# Antibody replacements at the surface of a DRTGG domain protein

A helical glutamate, flanked by hydrophobic side chains, stands out on this DRTGG domain protein from an unclassified Candidatus Hydrogenedentes organism. The starting binder, an antibody Fv, covers it with its CDR-H2 loop. All structures and outcomes here are computed, not measured.

Target sequence: MMKLTALMNDLGFRILVPACGADREIRRIYAGDRMSDLLSAASEDTLVITHVANQSIIRLIELMDLPAVCFLNGLQPDTGTLDAARTANTCLMSSPLEMYETCGRFHELLNKEQEGPRHV

Starting Fv: VH: EVKLVESGGGLVKPGGSLKLSCAASGFTFSSQRMSWVRQTPEKRLEWVVSISPLGFSAYLDSVKGRFTVSRDNARNILYLQMTSLRSEDTAMYFCARDFRDEKKYARLMDVWGAGTSVTVSS VL: DVLMTQTPLSLPVSLGDQASISCRSSQTRLNSNIKITPDWFLQKPGQSPKLLIYKVSNRFSGVPDRFSGSGSGTDFTLKISRVEAEDLGVYYCFQYKKFPHTFGGGTKLEIK

The two are predicted to dock like this:
């Protein structure tokens, strides 16, 4: 698990909506594009990685108490989505990378954060 | 003082309809998620539906297509339109504030109304 | 759906006794995508439910310190260190991490 601000600093992706309020802890990453799967898999400790940048993501933001959403391929959501995220205190960011590489970056960071002292 | 007052319950035959209301005061209603929770005669509690500030909703599967939640943010009223009522819908219906506490990182059903009774019987 | 199973269904006590109520979620370790952190409610006779404990172990404002919550994984417990008459009623555990949100079946705390 890792603080959202530390994740954002280490990733260097473009910040579309900055985090407001208390620094959230990220315990899980979920990557996917099917809204029914997102609604069943995400929670208040889940950073969501998705291609879904249209207005349907607002439903997820409004219902799931998400700390953050990371879009892919430099995707930019519309103003309505930005406004909904600001009101919900959900951070939005945009990765310039494709799904596989974006997920890889997050996976490496969360694994490094969870490593204890090395045994060698 | 935060207050929620339900109304619109009553006796209705199977297949019938009712519209419940919940009048809210003492807080900024338009910024809050709201929920309906029902209590069966056997004293089981069931979450029925939640509605976000912008009107997005999620429903208990057994009521999908029959119940519609809505809100009038100008009048501070939450509604539950119930149609195609069944005997298993018989319950006390509570309106609850579904408050997000950003400091505690918690979503709290911190305020409930006293409930309105719905009986579905021949 | 995440099922919340409470035991016992009825818990007769004498005033001053310690009481312990159990709640188990149906989510398995192999399928634990989301950590369940239940809340606890008390419904006194003739009243609506009231929040007691949130996120496993945190007492809500105004709740006496004789109430404590604990647990992890799928097993959660509410304890009352010294039961008072005002504590009688039905206790419910509740999860909101997955839709549909679900309550336990209830545990009635009553006098022997």
């Amino acid at each position: 698990m890792m603080k959202l601000t530390a994740l954002m600093n280490d990733l260097g992706f473009r910040i579309l909506v900055p985090a407001c309020g208390a620094d959230r802890e990220i315990r899980r990453i979920y990557a996917g594009d099917r809204m029914s799967d997102l609604l069943s898999a995400a929670s208040e400790d889940t950073l969501v990685i998705t291609h879904v940048a249209n207005q349907s993501i607002i439903r997820l933001i409004e219902l799931m108490d998400l700390p953050a959403v990371c879009f892919l391929n430099g995707l930019q959501p519309d103003t309505g989505t930005l406004d909904a995220a600001r009101t919900a205190n959900t951070c939005l960011m945009s990765s310039p990378l494709e799904m596989y590489e974006t997920c890889g970056r997050f996976h490496e960071l969360l694994n490094k954060e969870q490593e204890g002292p090395r045994h060698v | 003082e935060v207050k929620l007052v339900e109304s619109g319950g009553g006796l209705v035959k199977p297949g019938g309809s009712l519209k419940l209301s919940c009048a809210a005061s003492g807080f900024t209603f338009s910024s809050q998620r709201m929920s309906w929770v029902r209590q069966t005669p056997e004293k089981r509690l069931e979450w029925v539906v939640s509605i976000s500030p912008l009107g997005f909703s999620a429903y208990l599967d057994s009521v999908k297509g029959r119940f519609t939640v809505s809100r009038d943010n100008a009048r501070n009223i939450l509604y539950l339109q119930m149609t195609s009522l069944r005997s298993e819908d018989t319950a006390m219906y509570f309106c609850a504030r579904d408050f997000r506490d950003e400091k505690k990182y918690a979503r709290l059903m911190d305020v409930w109304g006293a409930g309105t009774s719905v009986t579905v019987s021949s | 759906d995440v099922l919340m199973t409470q035991t016992p269904l009825s818990l007769p006590v004498s005033l001053g006794d310690q009481a312990s109520i159990s709640c188990r979620s149906s989510q398995t370790r192999l399928n634990s995508n989301i950590k369940i952190t239940p809340d606890w409610f008390l419904q006194k006779p003739g009243q609506s439910p009231k929040l007691l404990i949130y996120k496993v172990s945190n007492r809500f404002s105004g709740v006496p310190d004789r109430f404590s919550g604990s647990g992890s994984g799928t097993d959660f417990t509410l304890k009352i260190s010294r039961v008072e008459a005002e504590d009688l009623g039905v206790y419910y555990c509740f999860q909101y991490k997955k839709f549909p949100h679900t309550f336990g079946g209830g545990t009635k705390l009553e006098i022997k």

HC and LC mark the binder's heavy and light chains, and numbering is sequential along each chain. Each round modifies the current lead, initially the starting Fv.

## 1. HC R33Q

The HC R33Q variant is likely to bind far less avidly than the current lead. In CDR-H1, HC R33 hydrogen-bonds to the backbone of target L63. Glutamine is shorter and uncharged, and with it the model finds no reliable binding arrangement.

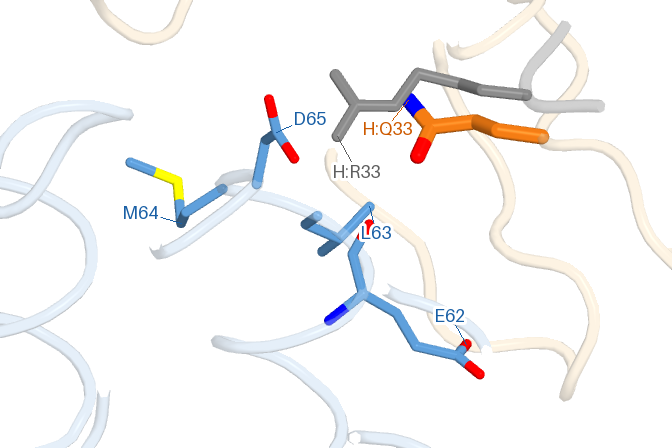
HC R33Q near target E62, L63, M64 and D65, with the old side chain gray, the new one orange and target residues blue. The close-ups each come from a single predicted structure, whose polar contacts are dashed; the text goes by what most predictions agree on, which may be fewer bonds.

## 2. HC R33E, HC A58S, HC E102D, LC Y96R

Introduce HC R33E, HC A58S, HC E102D and LC Y96R, and predicted binding declines steeply. No dependable complex emerges. The last three positions only graze the target beforehand, so suspicion falls on HC E33, which would bring negative charge near target E62 and D65. Its effect is not isolated.

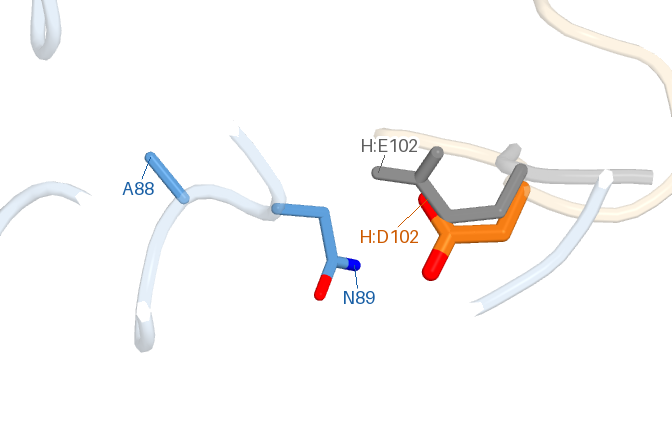
HC E102D near target A88 and N89, with the variant laid onto the earlier design's pose.

## 3. HC R33S

The sequence containing HC R33S is predicted to bind much more loosely. Its placement on the target is again uncertain. Serine, like glutamine, can donate a hydrogen bond, so arginine's reach toward target L63, its charge, or both probably matter.

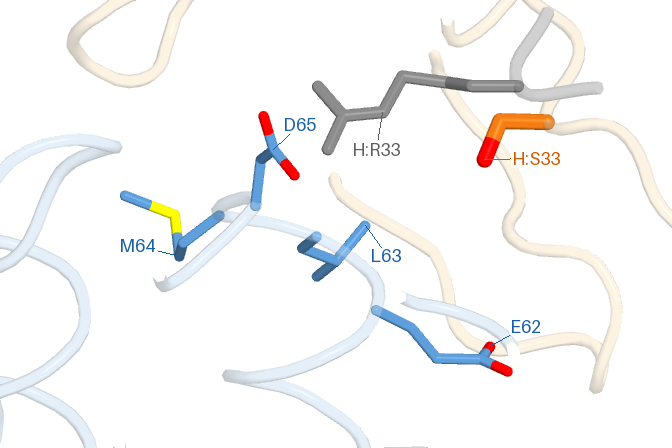
HC R33S near target E62, L63, M64 and D65.

## 4. HC S52T

With HC S52T, modelled binding improves over the current lead. This CDR-H2 position keeps its hydrogen bond and packing with target E62 and now also touches target L63, while HC F56 loses contact with that leucine. Threonine's extra methyl plausibly adds hydrophobic contact without sacrificing the hydroxyl. The variant becomes the current lead.

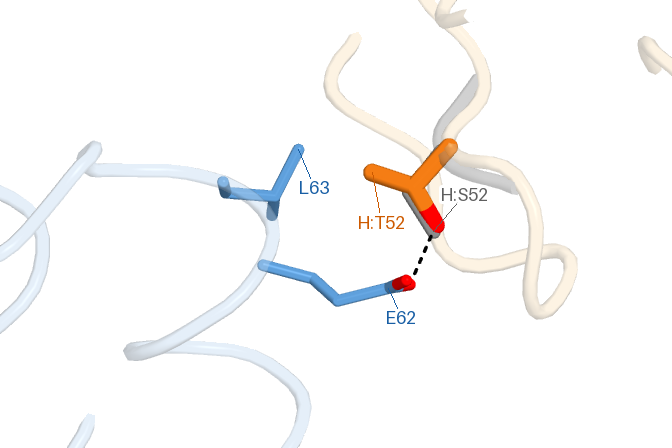
HC S52T beside target E62 and L63.

## 5. HC Y105H, LC N31H

In the HC Y105H, LC N31H variant, the predicted interaction is strengthened. In CDR-H3, HC Y105 rests against target R24. The smaller histidine keeps that contact, adds target A22 and hydrogen-bonds to the backbone of target D23.

In CDR-L1, LC N31 skims target R28 and A41, whereas LC H31 makes no lasting contact. HC H105 therefore seems the likelier contributor, though neither is tested alone. Both replacements carry forward.

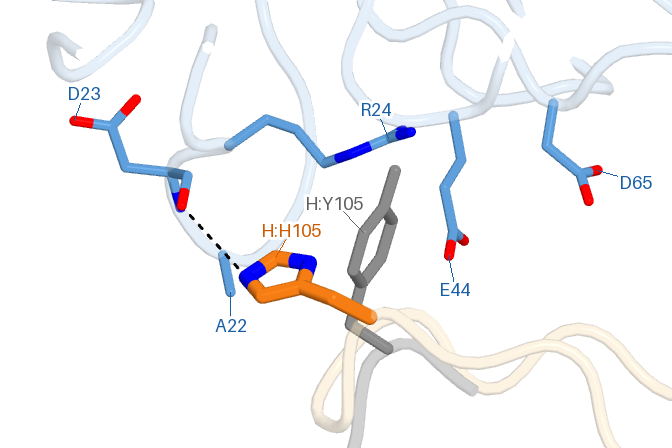
HC Y105H near target A22, D23 and R24.

## 6. HC P53K, LC N33D, LC K35R, LC F99Y

All told, the variant with HC P53K, LC N33D, LC K35R and LC F99Y is expected to bind more strongly. Two marginal contacts become salt bridges: HC K53 pairs with target E62, and LC D33 with target R28. HC K53 also packs against and hydrogen-bonds to target T87.

In CDR-L3, LC Y99 keeps phenylalanine's packing on target L63 and M64 and adds a hydrogen bond to the L63 backbone, presumably through its hydroxyl. LC R35 now rests against target R27, despite their shared charge. Elsewhere, LC H31 meets target S40 and A41, and LC K97 pairs with target D45. Credit cannot be divided among the four replacements, which all join the current lead.

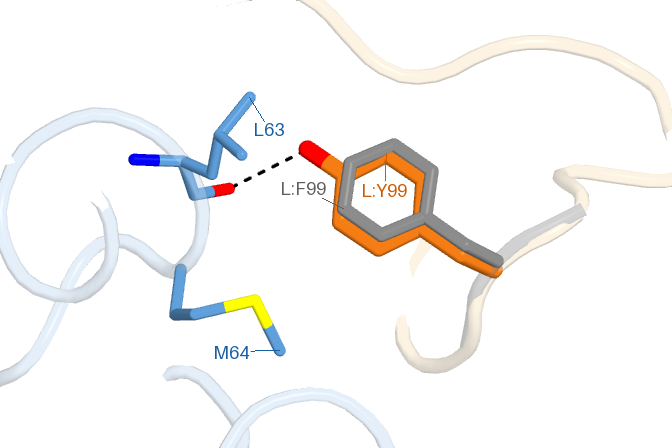
LC F99Y beside target L63 and M64.

## 7. LC H31M

The LC H31M variant is likely to bind about as well as the current lead. Histidine now lies against target Y30, S40 and A41 and hydrogen-bonds to S40. Methionine keeps only the A41 contact, suggesting that the others add little. The lead retains histidine.

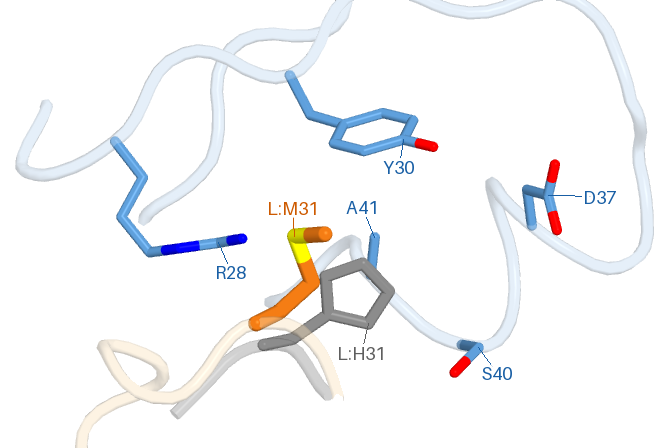
LC H31M near target Y30, S40 and A41.

## 8. HC R100Y, LC D33Q, LC I34L, LC Y99R

Introduce HC R100Y, LC D33Q, LC I34L and LC Y99R, and the prediction is a sharp fall in binding. The Fv has no trustworthy placement. The replacements remove the charges that pair HC R100 with target E44 and D65, and LC D33 with target R28. They also reshape the side chain touching target R28 and S43, and take the aromatic ring away from target L63 and M64. Any of these could contribute.

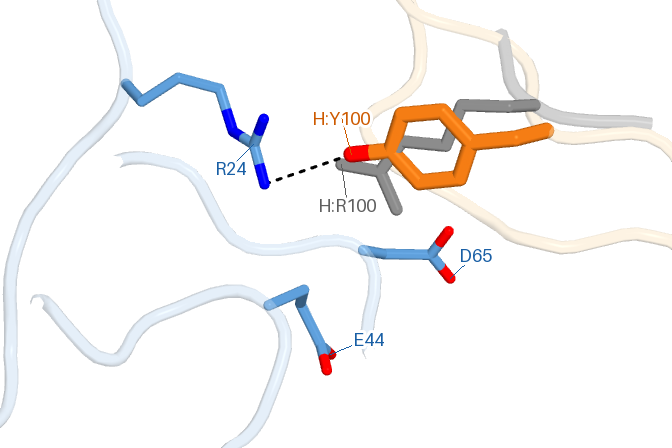
HC R100Y near target R24, E44 and D65.

## 9. HC S57V

The sequence containing HC S57V binds with about the same predicted tightness. Both residues hydrogen-bond to target R59 through their own backbone, which probably explains why the side chain can change. Serine stays in the lead.

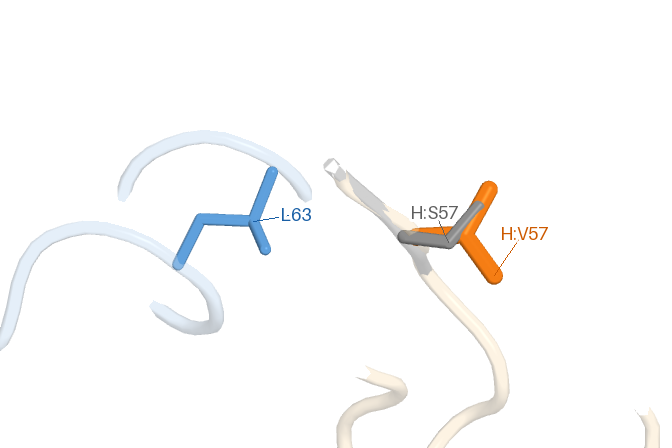
HC S57V near target L63.

## 10. HC R33Y, HC L54K

With HC R33Y and HC L54K, modelled binding deteriorates greatly versus the current lead. In the lead, HC R33 hydrogen-bonds to the backbone of target E62 and L63, packs on L63 and forms a salt bridge with target D65. Tyrosine contacts only E62.

HC K54 touches target E62 and A84 but lacks the backbone hydrogen bond that leucine makes to E62. Its neighbour HC K53 loses the E62 salt bridge, so the extra lysine appears to bring no useful charge pairing. Neither replacement is kept.

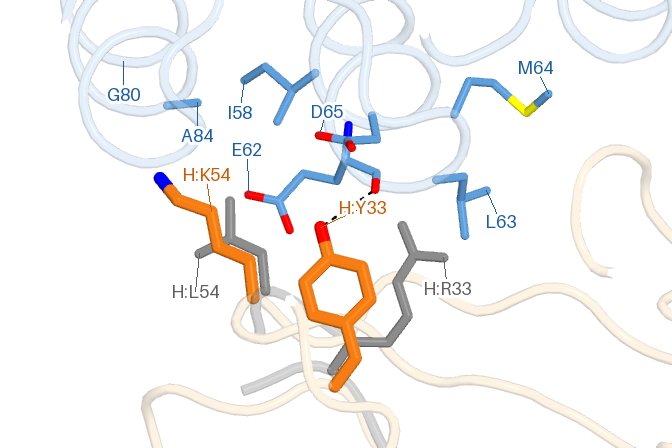
HC R33Y and HC L54K near target E62, L63, D65 and A84.

## 11. HC R33P, HC L54P, HC S57K, LC I34T

In the variant with HC R33P, HC L54P, HC S57K and LC I34T, the predicted interaction is severely weakened. No convincing complex forms. Losing HC R33 may suffice, given rounds 1 and 3. Proline at HC 54 also lacks a backbone NH to offer target E62. The effects of lysine near target R59 and threonine near target R28 remain unresolved.

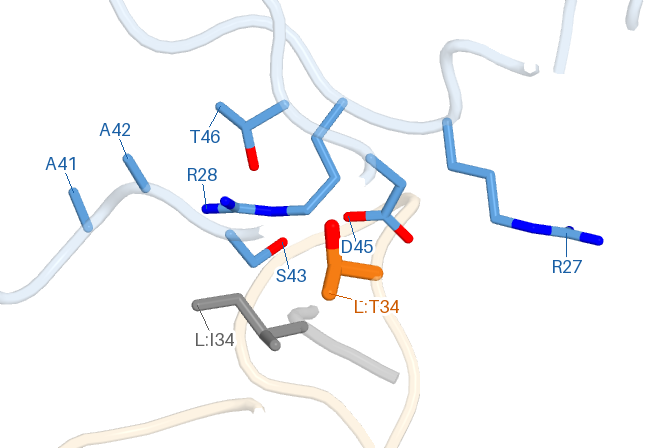
LC I34T near target R28 and S43, with the variant laid onto the earlier design's pose.

## 12. HC L54I, HC H105K, LC K55Y, LC Y96S

All told, the variant with HC L54I, HC H105K, LC K55Y and LC Y96S is expected to bind far more weakly. HC I54 still touches target E62 but loses the backbone hydrogen bond, perhaps because its branching near the backbone shifts the loop. LC S96 gives up tyrosine's hydrogen bond and packing with target E44, and LC K97 loses its salt bridge to target D45.

HC K105 reproduces histidine's contacts, and LC 55 remains at the fringe of target E44. The contacts identify no single cause for so large a drop.

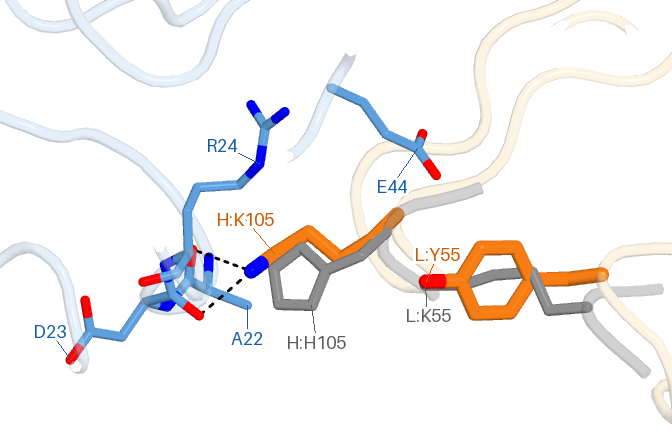
HC H105K and LC K55Y near target A22, D23, R24 and E44.

## 13. HC R33Y, LC D33T

The variant with HC R33Y and LC D33T is likely to bind far less avidly than the current lead. LC T33 trades the salt bridge with target R28 for a hydrogen bond. As in round 10, HC Y33 misses target L63 and D65, and HC K53 loses its pairing with target E62. HC R100 also loses its salt bridge to target E44. The recurring pattern suggests that HC R33 helps seat the surrounding loops.

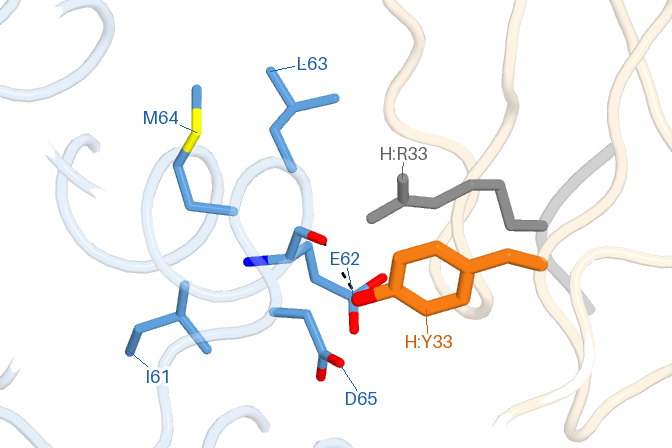
HC R33Y near target E62, L63, M64 and D65.

## 14. LC Y96R

Introduce LC Y96R and predicted binding shows little shift. Tyrosine's hydrogen bond and packing with target E44 disappear, and arginine finds no stable partner. LC K55 forms a salt bridge with E44 instead, possibly offsetting this and the loss of the bridge between LC K97 and target D45. Tyrosine seems dispensable here, although the lead keeps it.

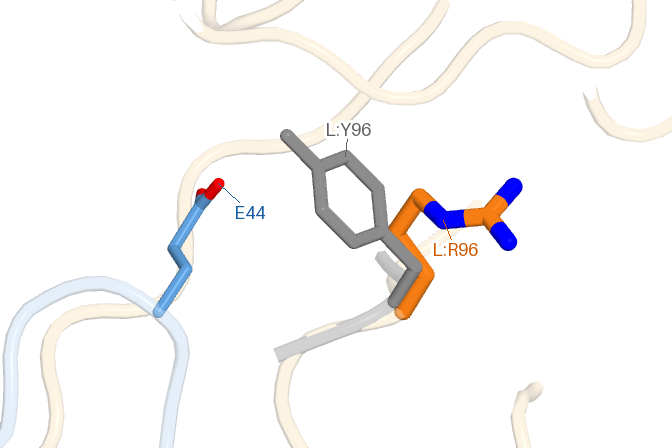
LC Y96R near target E44.

## 15. HC L54V, HC H105V, LC R35Q, LC Y99L

The sequence containing HC L54V, HC H105V, LC R35Q and LC Y99L is predicted to bind more loosely. HC V54 loses the backbone hydrogen bond to target E62, and HC T52 and HC K53 lose their polar links to it too. HC V105 retains only target R24, LC L99 retains only target M64, and LC Q35 lets go of target R27. The decline may reflect several of these losses together.

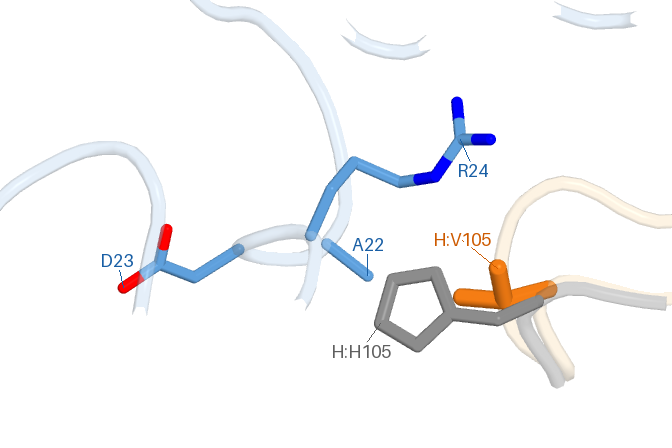
HC H105V near target A22, D23 and R24.

## 16. HC R100L, LC D33E

With HC R100L and LC D33E, modelled binding deteriorates versus the current lead. HC L100 removes a like-charge approach to target R24 and still touches target D65, but forfeits the salt bridges to target E44 and D65. LC E33 keeps aspartate's charge yet scarcely meets target R28, suggesting that length matters. HC K53 also loses its salt bridge to target E62, and new CDR-H2 contacts with target A84 and T87 evidently do not compensate.

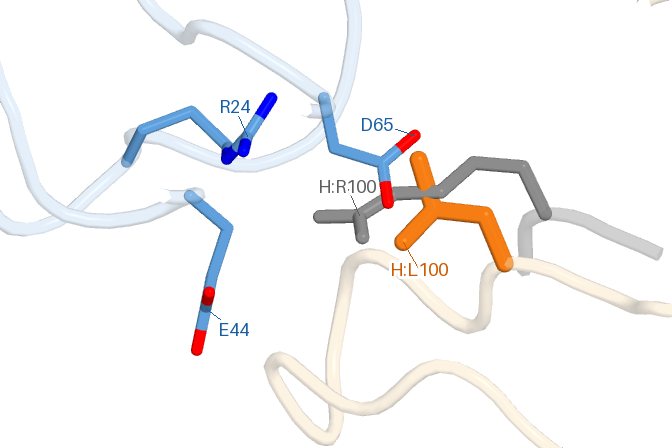
HC R100L near target R24, E44 and D65.

## What the predictions favor

The best design overall comes from round 6. It carries HC S52T, P53K and Y105H with LC N31H, N33D, K35R and F99Y. Its interface is confidently modelled, and its predicted binding is far better than that of the starting Fv.

Final Fv: VH: EVKLVESGGGLVKPGGSLKLSCAASGFTFSSQRMSWVRQTPEKRLEWVVSITKLGFSAYLDSVKGRFTVSRDNARNILYLQMTSLRSEDTAMYFCARDFRDEKKHARLMDVWGAGTSVTVSS VL: DVLMTQTPLSLPVSLGDQASISCRSSQTRLHSDIRITPDWFLQKPGQSPKLLIYKVSNRFSGVPDRFSGSGSGTDFTLKISRVEAEDLGVYYCFQYKKYPHTFGGGTKLEIK

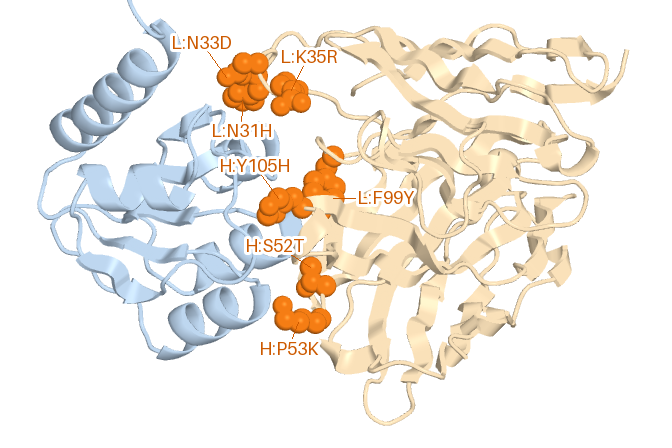
The whole final complex, with the target pale blue, the binder pale orange and side chains that differ from the start as orange spheres.

The predictions most clearly favor arginine at HC 33, reaching the backbone of target E62 and L63 and the charge of D65. Around target E62, they favor threonine at HC 52, lysine at HC 53 and leucine at HC 54. Tyrosine at LC 99 suits target L63 and M64 by combining a ring with a hydrogen-bond donor.

The preferred charges largely complement the target: arginines at HC 100 and HC 107 by target D65, lysine at LC 97 by target E44 and D45, and a short aspartate at LC 33 by target R28. Histidine at HC 105 fits the target's A22 to R24 loop. Apart from HC 33 and HC 52, these preferences rest on combined replacements or modelled contacts alone.

LC 31, HC 57 and LC 96 each tolerate the one replacement tested there alone. The predictions argue against replacing HC R33, disturbing the CDR-H2 hydrogen bonds to target E62, or giving up the charge pairs at HC 100 and LC 33.